# Substitutions in a minibinder against ribosomal protein eS17

The target is small ribosomal subunit protein eS17: MGNIRQTNIKNISERLINNYQNVFSKDFEKNKHLVTKYSTIKSKVIRNRVAGYITRRMSLKTTITE

The starting design is an 80-residue minibinder: PSDEEINILVDRILRFLVKKDISLDPVMDDPEEMYEIVMLIVKQIGAGEEGEELLRRNSKKVFRRLAKAYRAYKAAKANQ

Modelled complex:
Amino acid sequence: MGNIRQTNIKNISERLINNYQNVFSKDFEKNKHLVTKYSTIKSKVIRNRVAGYITRRMSLKTTITE
Amino acid sequence: PSDEEINILVDRILRFLVKKDISLDPVMDDPEEMYEIVMLIVKQIGAGEEGEELLRRNSKKVFRRLAKAYRAYKAAKANQ
Repeated sequence: MGNIRQTNIKNISERLINNYQNVFSKDFEKNKHLVTKYSTIKSKVIRNRVAGYITRRMSLKTTITE
Repeated sequence: PSDEEINILVDRILRFLVKKDISLDPVMDDPEEMYEIVMLIVKQIGAGEEGEELLRRNSKKVFRRLAKAYRAYKAAKANQ
């Protein structure tokens, strides 16, 4: 379990996106609260990193389609 | 003929990335997300069903060549 937190950010983020497909947006502050609502992650640092990952992924899709 | 078509598609995708100032770094190591993102680009550039099928049939080759071209673009941009 050494680097699970850093390796797991992507995996956790993808599970949340897949499980809650239309919940997340390109708004980091909204996504931060949504990660808290829909996960059991206790670490604020990890929740913020997950929200950051999700935000960047949603922003990429928006930029392509605009 | 297939290689030429793939190179043309890759060039069109790269030009789109440059035009929109899009970074592929977030998806470079995720083939499933790369496919989703590149397919969105192919649809957005208007390559038609022909372009979509070319990507569908040749995704590994497209991604390999796109990654190479993208890295070369980034290296050139970083030296400016």

Nothing here has been assayed; all structures and all effects on binding are a model's predictions.

Trial 1. P26E replaces a proline in the loop between the binder's first two helices, where it grazes target Y53. With this substitution, the binder is predicted to bind better, and the variant becomes the incumbent. The glutamate makes only light contact with target R56. A negative charge near that arginine is plausibly helpful, though so faint a contact hardly explains the gain.

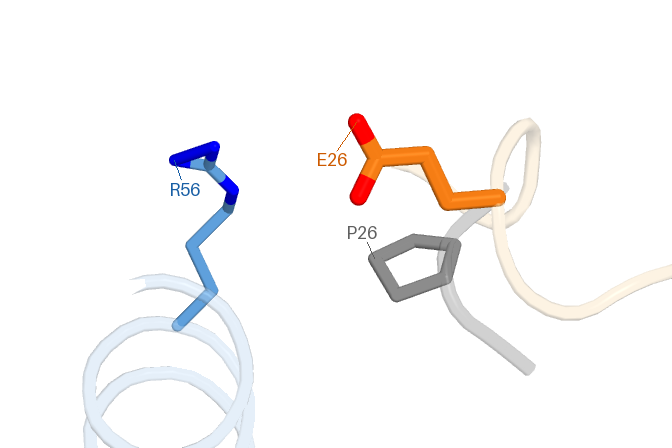
P26E beside target R56, with the old side chain in gray, the new one in orange and target residues in blue. Throughout, dashed lines are the polar contacts of just the one model drawn; the text goes by what most predictions agree on, which may be fewer bonds.

Trial 2. V27W enlarges a loop valine that brushes target L60. E33P removes a helix 2 glutamate that hydrogen-bonds to target Y53 and lies against R57, close to the like charge of target E14. The pair greatly boosts predicted affinity, and both are carried forward. W27 spreads across target Y53, R56, R57 and L60 and hydrogen-bonds to Y53, while P33 rests on E14. Binder D30 also loses its proximity to E14, although binder E36 gives up a salt bridge to target K61. Broader burial and less repulsion probably both contribute, in shares I cannot separate.

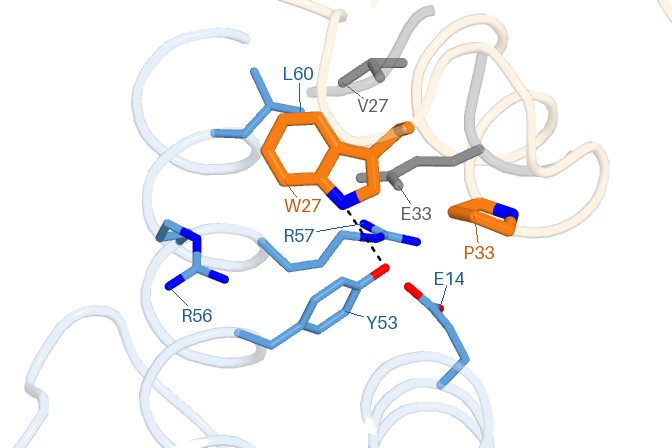
V27W and E33P with target E14, Y53, R56, R57 and L60.

Trial 3. I37Y changes a helix 2 isoleucine that sits against target R57 and L60. Relative to the incumbent, the variant is predicted to be a much poorer binder, and it is dropped. No reliable complex emerges, so there are no new contacts to read. The larger ring may be hard to accommodate in this background.

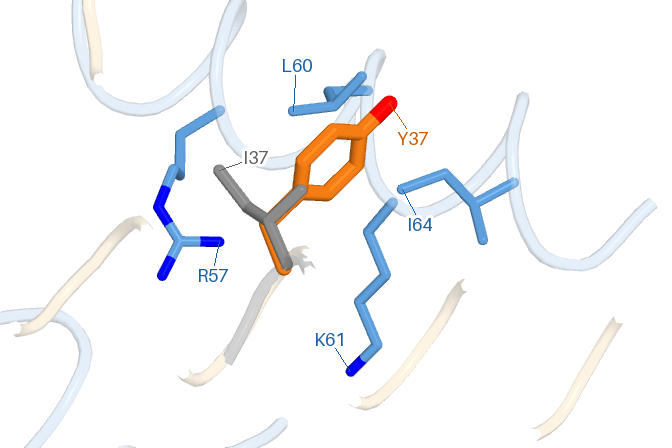
I37Y overlaid on the earlier pose, with target R57, L60, K61 and I64.

Trial 4. I37Y, again replacing the contact with target R57 and L60, is joined by Q44R, further along helix 2, where glutamine leans on target I64 and T65. With the incumbent as baseline, the pair raises predicted affinity, and both are kept. Y37 lies along target R57, L60, K61 and I64, hydrogen-bonding to R57 and its backbone. R44 rests on T65 and hydrogen-bonds to the backbone of target E66. Binder P33 shifts from target E14 to R57, and binder E36 regains its salt bridge to K61. Only Q44R distinguishes this from trial 3, so the arginine may secure a pose in which the tyrosine fits. Its value without the tyrosine is not shown here.

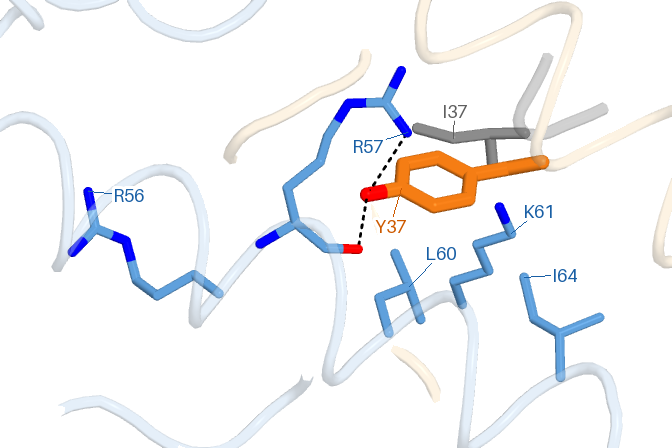
I37Y among target R56, R57, L60, K61 and I64.

Trial 5. E26K reverses the charge of the loop glutamate, by now salt-bridged to target R56, and I41F enlarges a helix 2 residue that contacts target I64. Together they are expected to weaken binding severely, and neither is kept. The variant cannot be placed with confidence. Lysine facing arginine should be repulsive, and the ring could crowd I64; either might suffice.

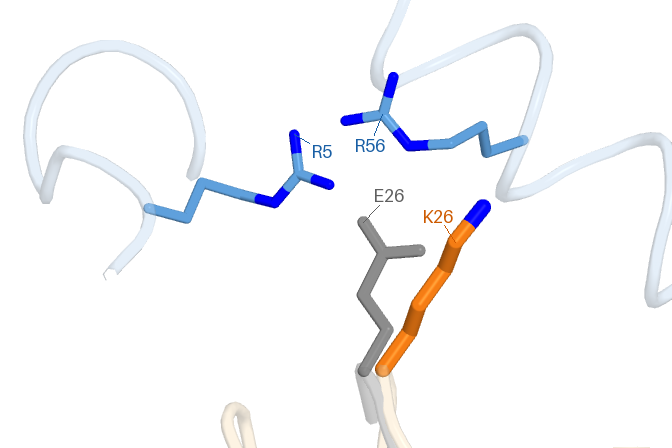
E26K overlaid on the earlier pose, with target R5 and R56.

Trial 6. F16I shrinks the helix 1 phenylalanine lying against target I64, and R44N shortens the arginine that reaches target T65 and E66. If both are made, the binder is predicted to bind far worse, so the incumbent stays. The binding mode becomes uncertain. I suspect that the shorter side chains fall short of the target's C-terminal end, but I cannot apportion the loss.

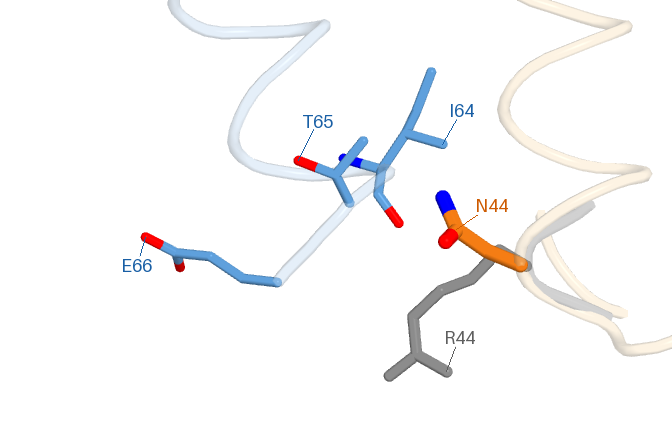
R44N overlaid on the earlier pose, with target I64, T65 and E66.

Trial 7. L24M alters a loop leucine that only skims target L60, while R44W puts an indole in place of the arginine at target T65 and E66. The pair sharply compromises predicted affinity and is discarded. No dependable pose is found. The tryptophan is the more drastic change, lacking arginine's charge and flexible reach, but the methionine is not cleared.

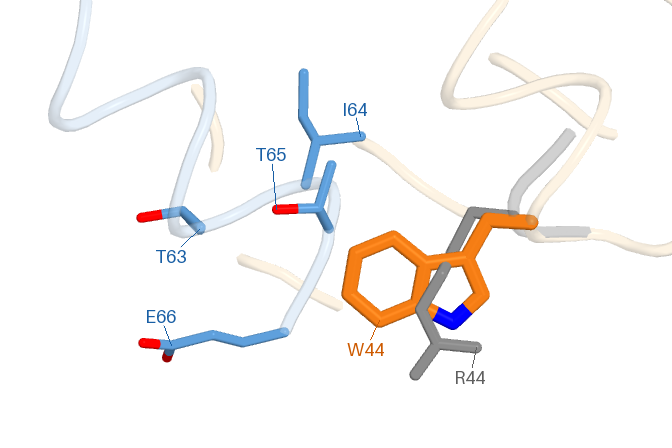
R44W overlaid on the earlier pose, with target T63, I64, T65 and E66.

Trial 8. Y37F strips the hydroxyl from the tyrosine that hydrogen-bonds to target R57, and R44V truncates the arginine bonded to the target's E66 backbone. Against the incumbent, this makes a far weaker binder in the prediction, and the pair is set aside. The model settles on no clear arrangement. Neither new side chain can form a hydrogen bond, which suggests that hydrophobic contact alone does not hold this face of helix 2 in place.

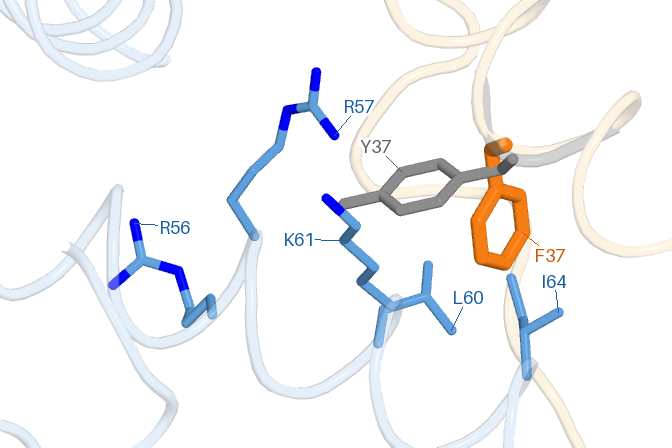
Y37F overlaid on the earlier pose, with target R56, R57, L60, K61 and I64.

Trial 9. K20Q neutralizes a helix 1 lysine in glancing contact with target T63 and E66. Taking the incumbent as baseline, it lowers computed affinity steeply, and the lysine stays. The complex is no longer predicted with confidence. Such slight contacts do not explain this, although the lysine may offer a longer-range attraction to the acidic E66.

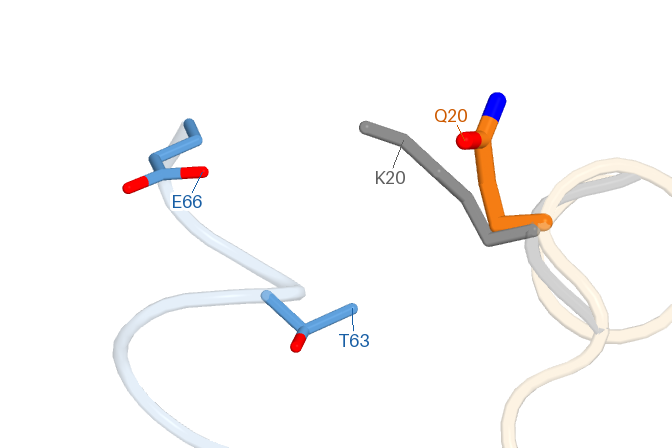
K20Q overlaid on the earlier pose, with target T63 and E66.

Trial 10. L24R puts a charge at the loop position skimming target L60, and R44V again removes the arginine at target T65 and E66. The combination is expected to weaken binding greatly and is not adopted. R24 finds no stable partner, and V44 only brushes target I64 and T65. Binder L40 gains contact with I64, but in the loop E26 loses its salt bridge to target R56, and W27 comes away from target Y53 and R56. Both ends of the interface seem to loosen, and either substitution could be responsible.

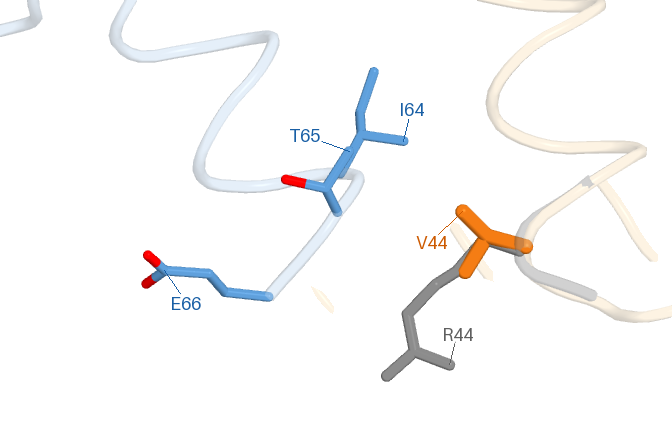
R44V with target I64, T65 and E66.

Trial 11. L40R replaces a helix 2 leucine nestled against target K61 and T65. If it is made, the binder is predicted to bind much worse, so the leucine is retained. There is no trustworthy pose to inspect. Leucine can cover the aliphatic stem of K61, whereas arginine probably brings like charges together.

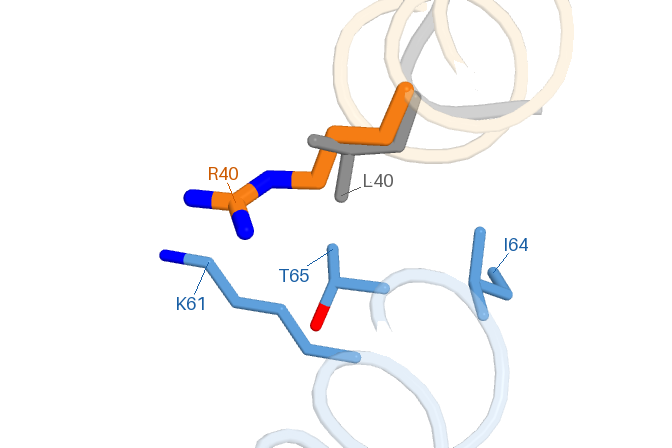
L40R overlaid on the earlier pose, with target K61, I64 and T65.

Trial 12. D30W replaces the loop aspartate that salt-bridges target K10, and R44Y replaces the arginine at target T65 and E66. The double substitution badly compromises predicted affinity, leaving the incumbent unchanged. The docking is unresolved. Trading charged side chains for aromatic ones likely costs polar anchors at opposite ends of the site.

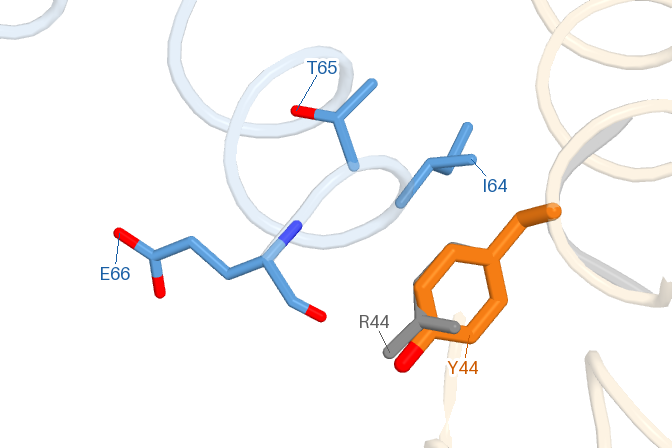
R44Y overlaid on the earlier pose, with target I64, T65 and E66.

Trial 13. I22R changes a loop isoleucine seated on target L60 and T63, while R44K swaps the arginine at target T65 and E66 for the other long cation. Relative to the incumbent, the modelled binder is far poorer, and neither is taken up. Its position on the target is uncertain. A charge against L60 looks costly, so this says little about whether lysine could serve at 44.

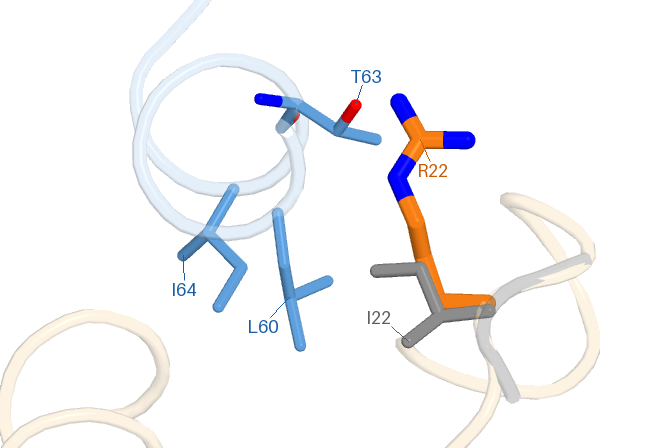
I22R overlaid on the earlier pose, with target L60, T63 and I64.

Trial 14. D30E lengthens the aspartate paired with target K10 by a methylene, and R44Y again replaces the arginine at target T65 and E66. From the incumbent's baseline, predicted affinity falls a long way, and both are dropped. E30 holds no lasting contact with the target. Y44 still rests on T65, but hydrogen-bonds to its backbone instead of that of E66. Keeping the charge at 30 does not preserve the salt bridge here, perhaps because length matters or because the tyrosine shifts the pose.

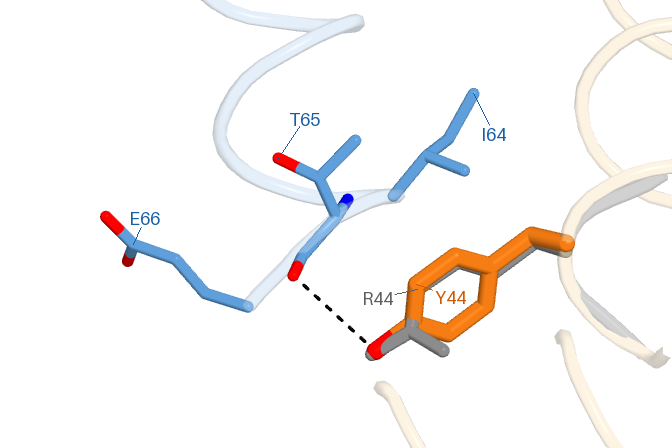
R44Y with target I64, T65 and E66, and the previous binder overlaid on the new pose.

Trial 15. F16Q and L24K make two hydrophobic residues polar, one in helix 1 against target I64 and one in the loop at the edge of target L60. They are expected to weaken binding markedly and are not kept. No convincing complex forms in the model. Glutamine is probably a poor cover for I64, and lysine adds positive charge near an already basic helix.

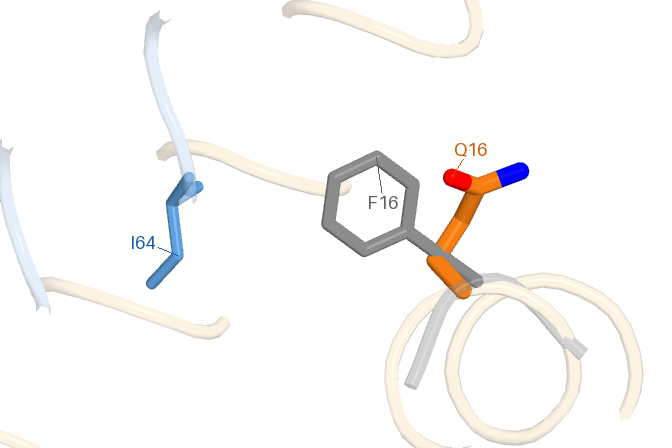
F16Q overlaid on the earlier pose, with target I64.

Trial 16. S23D adds an acid at a loop position grazing target L60, and W27V restores valine in place of the tryptophan spanning target Y53, R56, R57 and L60. With both made, the binder should bind far worse by prediction, and the incumbent stands. D23 grazes L60 much as serine did, while V27 retains only a light touch on Y53. Binder E26 picks up contacts with target Y53 and K10, but binder P33 and R44 slip off target R57 and T65. The lost ring is the likelier cause, though it is not isolated.

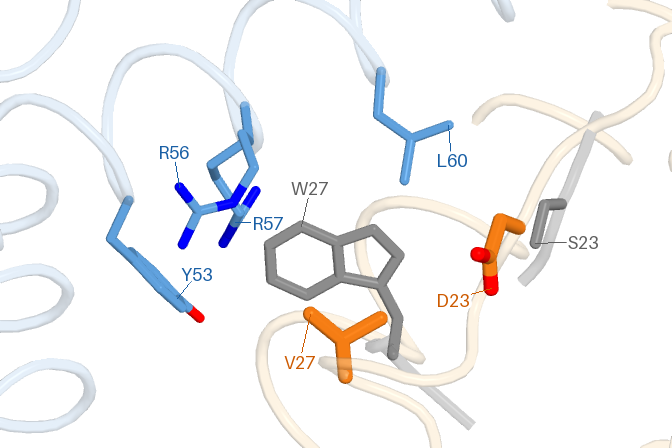
W27V and S23D with target Y53, R56, R57 and L60.

Trial 17. L24I changes the branching of the loop leucine near target L60, and W27Q replaces the tryptophan covering target Y53, R56, R57 and L60. The pair cuts computed affinity heavily and is rejected. I24 makes no persistent contact, and Q27 merely skirts Y53, R57 and L60. The shifts of trial 16 recur, and binder L40 also leaves target K61. Glutamine has length but no broad face, which may be what seats the loop and, through it, helix 2.

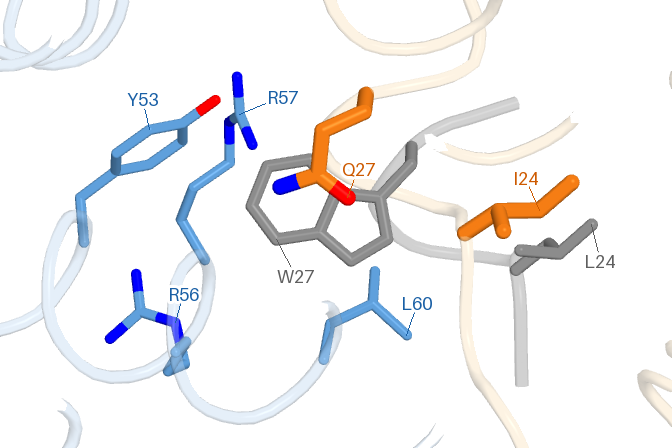
W27Q and L24I with target Y53, R56, R57 and L60.

Trial 18. W27P removes the same loop tryptophan from target Y53, R56, R57 and L60, and Y37I reverts the helix 2 tyrosine bonded to target R57. Compared with the incumbent, the result is predicted to be a much weaker binder and is not retained. P27 is out of steady contact, and I37 meets target L60 and I64 without the hydrogen bonds to R57. Binder R44 gains a hold on I64, but binder D30 loses its salt bridge to target K10. Removing both rings probably leaves the middle of the site underfilled.

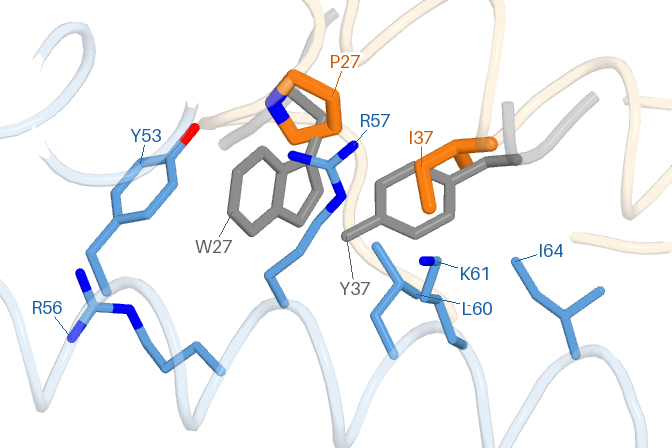
Y37I and W27P with target Y53, R56, R57, L60, K61 and I64.

Trial 19. I41F, on its own, replaces the helix 2 isoleucine touching target I64. Against the incumbent baseline it lowers predicted affinity drastically, and the isoleucine stays. Again the pose is unreliable. The ring may be too bulky where binder F16 and Y37 also converge on I64. This substitution could account for trial 5 by itself, leaving the cost of E26K unknown.

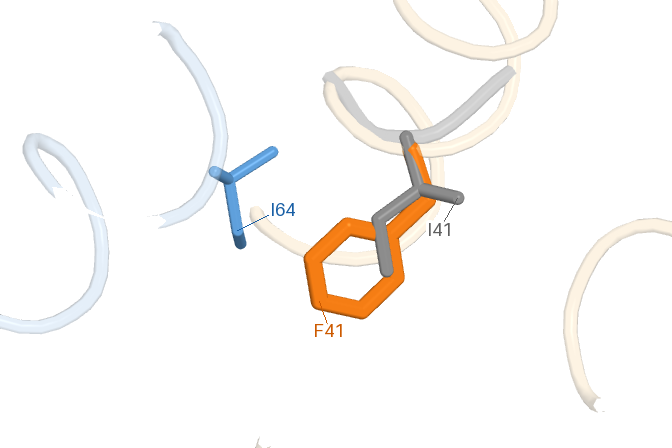
I41F overlaid on the earlier pose, with target I64.

The best design is the incumbent from trial 4, carrying P26E, V27W, E33P, I37Y and Q44R. It has a confidently modelled interface and is predicted to bind far better than the starting design.

Its sequence is: PSDEEINILVDRILRFLVKKDISLDEWMDDPEPMYEYVMLIVKRIGAGEEGEELLRRNSKKVFRRLAKAYRAYKAAKANQ

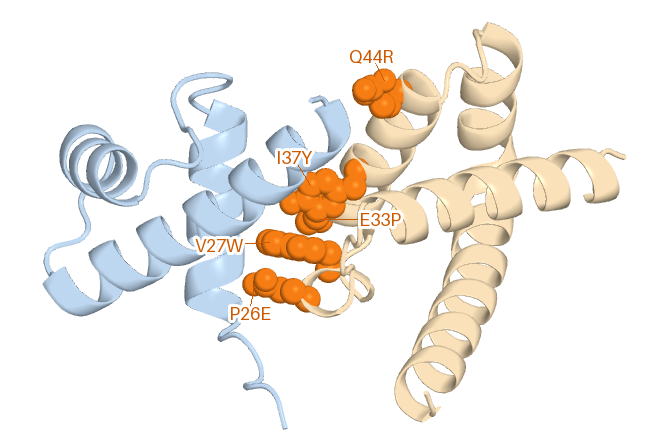
The final complex, with the target in pale blue, the binder in pale orange and the side chains that differ from the start as orange spheres.

The predictions favor a binder that covers the target's helix from Y53 to T65 with well-fitted hydrophobic side chains and meets its basic residues with acids. At the center, they favor a broad aromatic at binder position 27, over target Y53, R56, R57 and L60, and a tyrosine at 37 that hydrogen-bonds to R57. That tyrosine is favored with arginine at 44, reaching the target's E66 backbone, and not with glutamine. Every replacement of R44 loses ground in the model, though always alongside another substitution.

Around this center, binder F16, I22, L40 and I41 cover target L60, K61, T63, I64 and T65. Binder E26 pairs with target R56, D30 with K10, and E36 with R57 and K61, while proline at 33 avoids placing an acid near target E14. The clearest things to avoid, each tested singly, are arginine at 40, phenylalanine at 41 and glutamine in place of K20. On evidence from paired substitutions only, the predictions also disfavor smaller side chains at 16 and 27, replacement of D30, and positive charge at loop positions 22 and 24.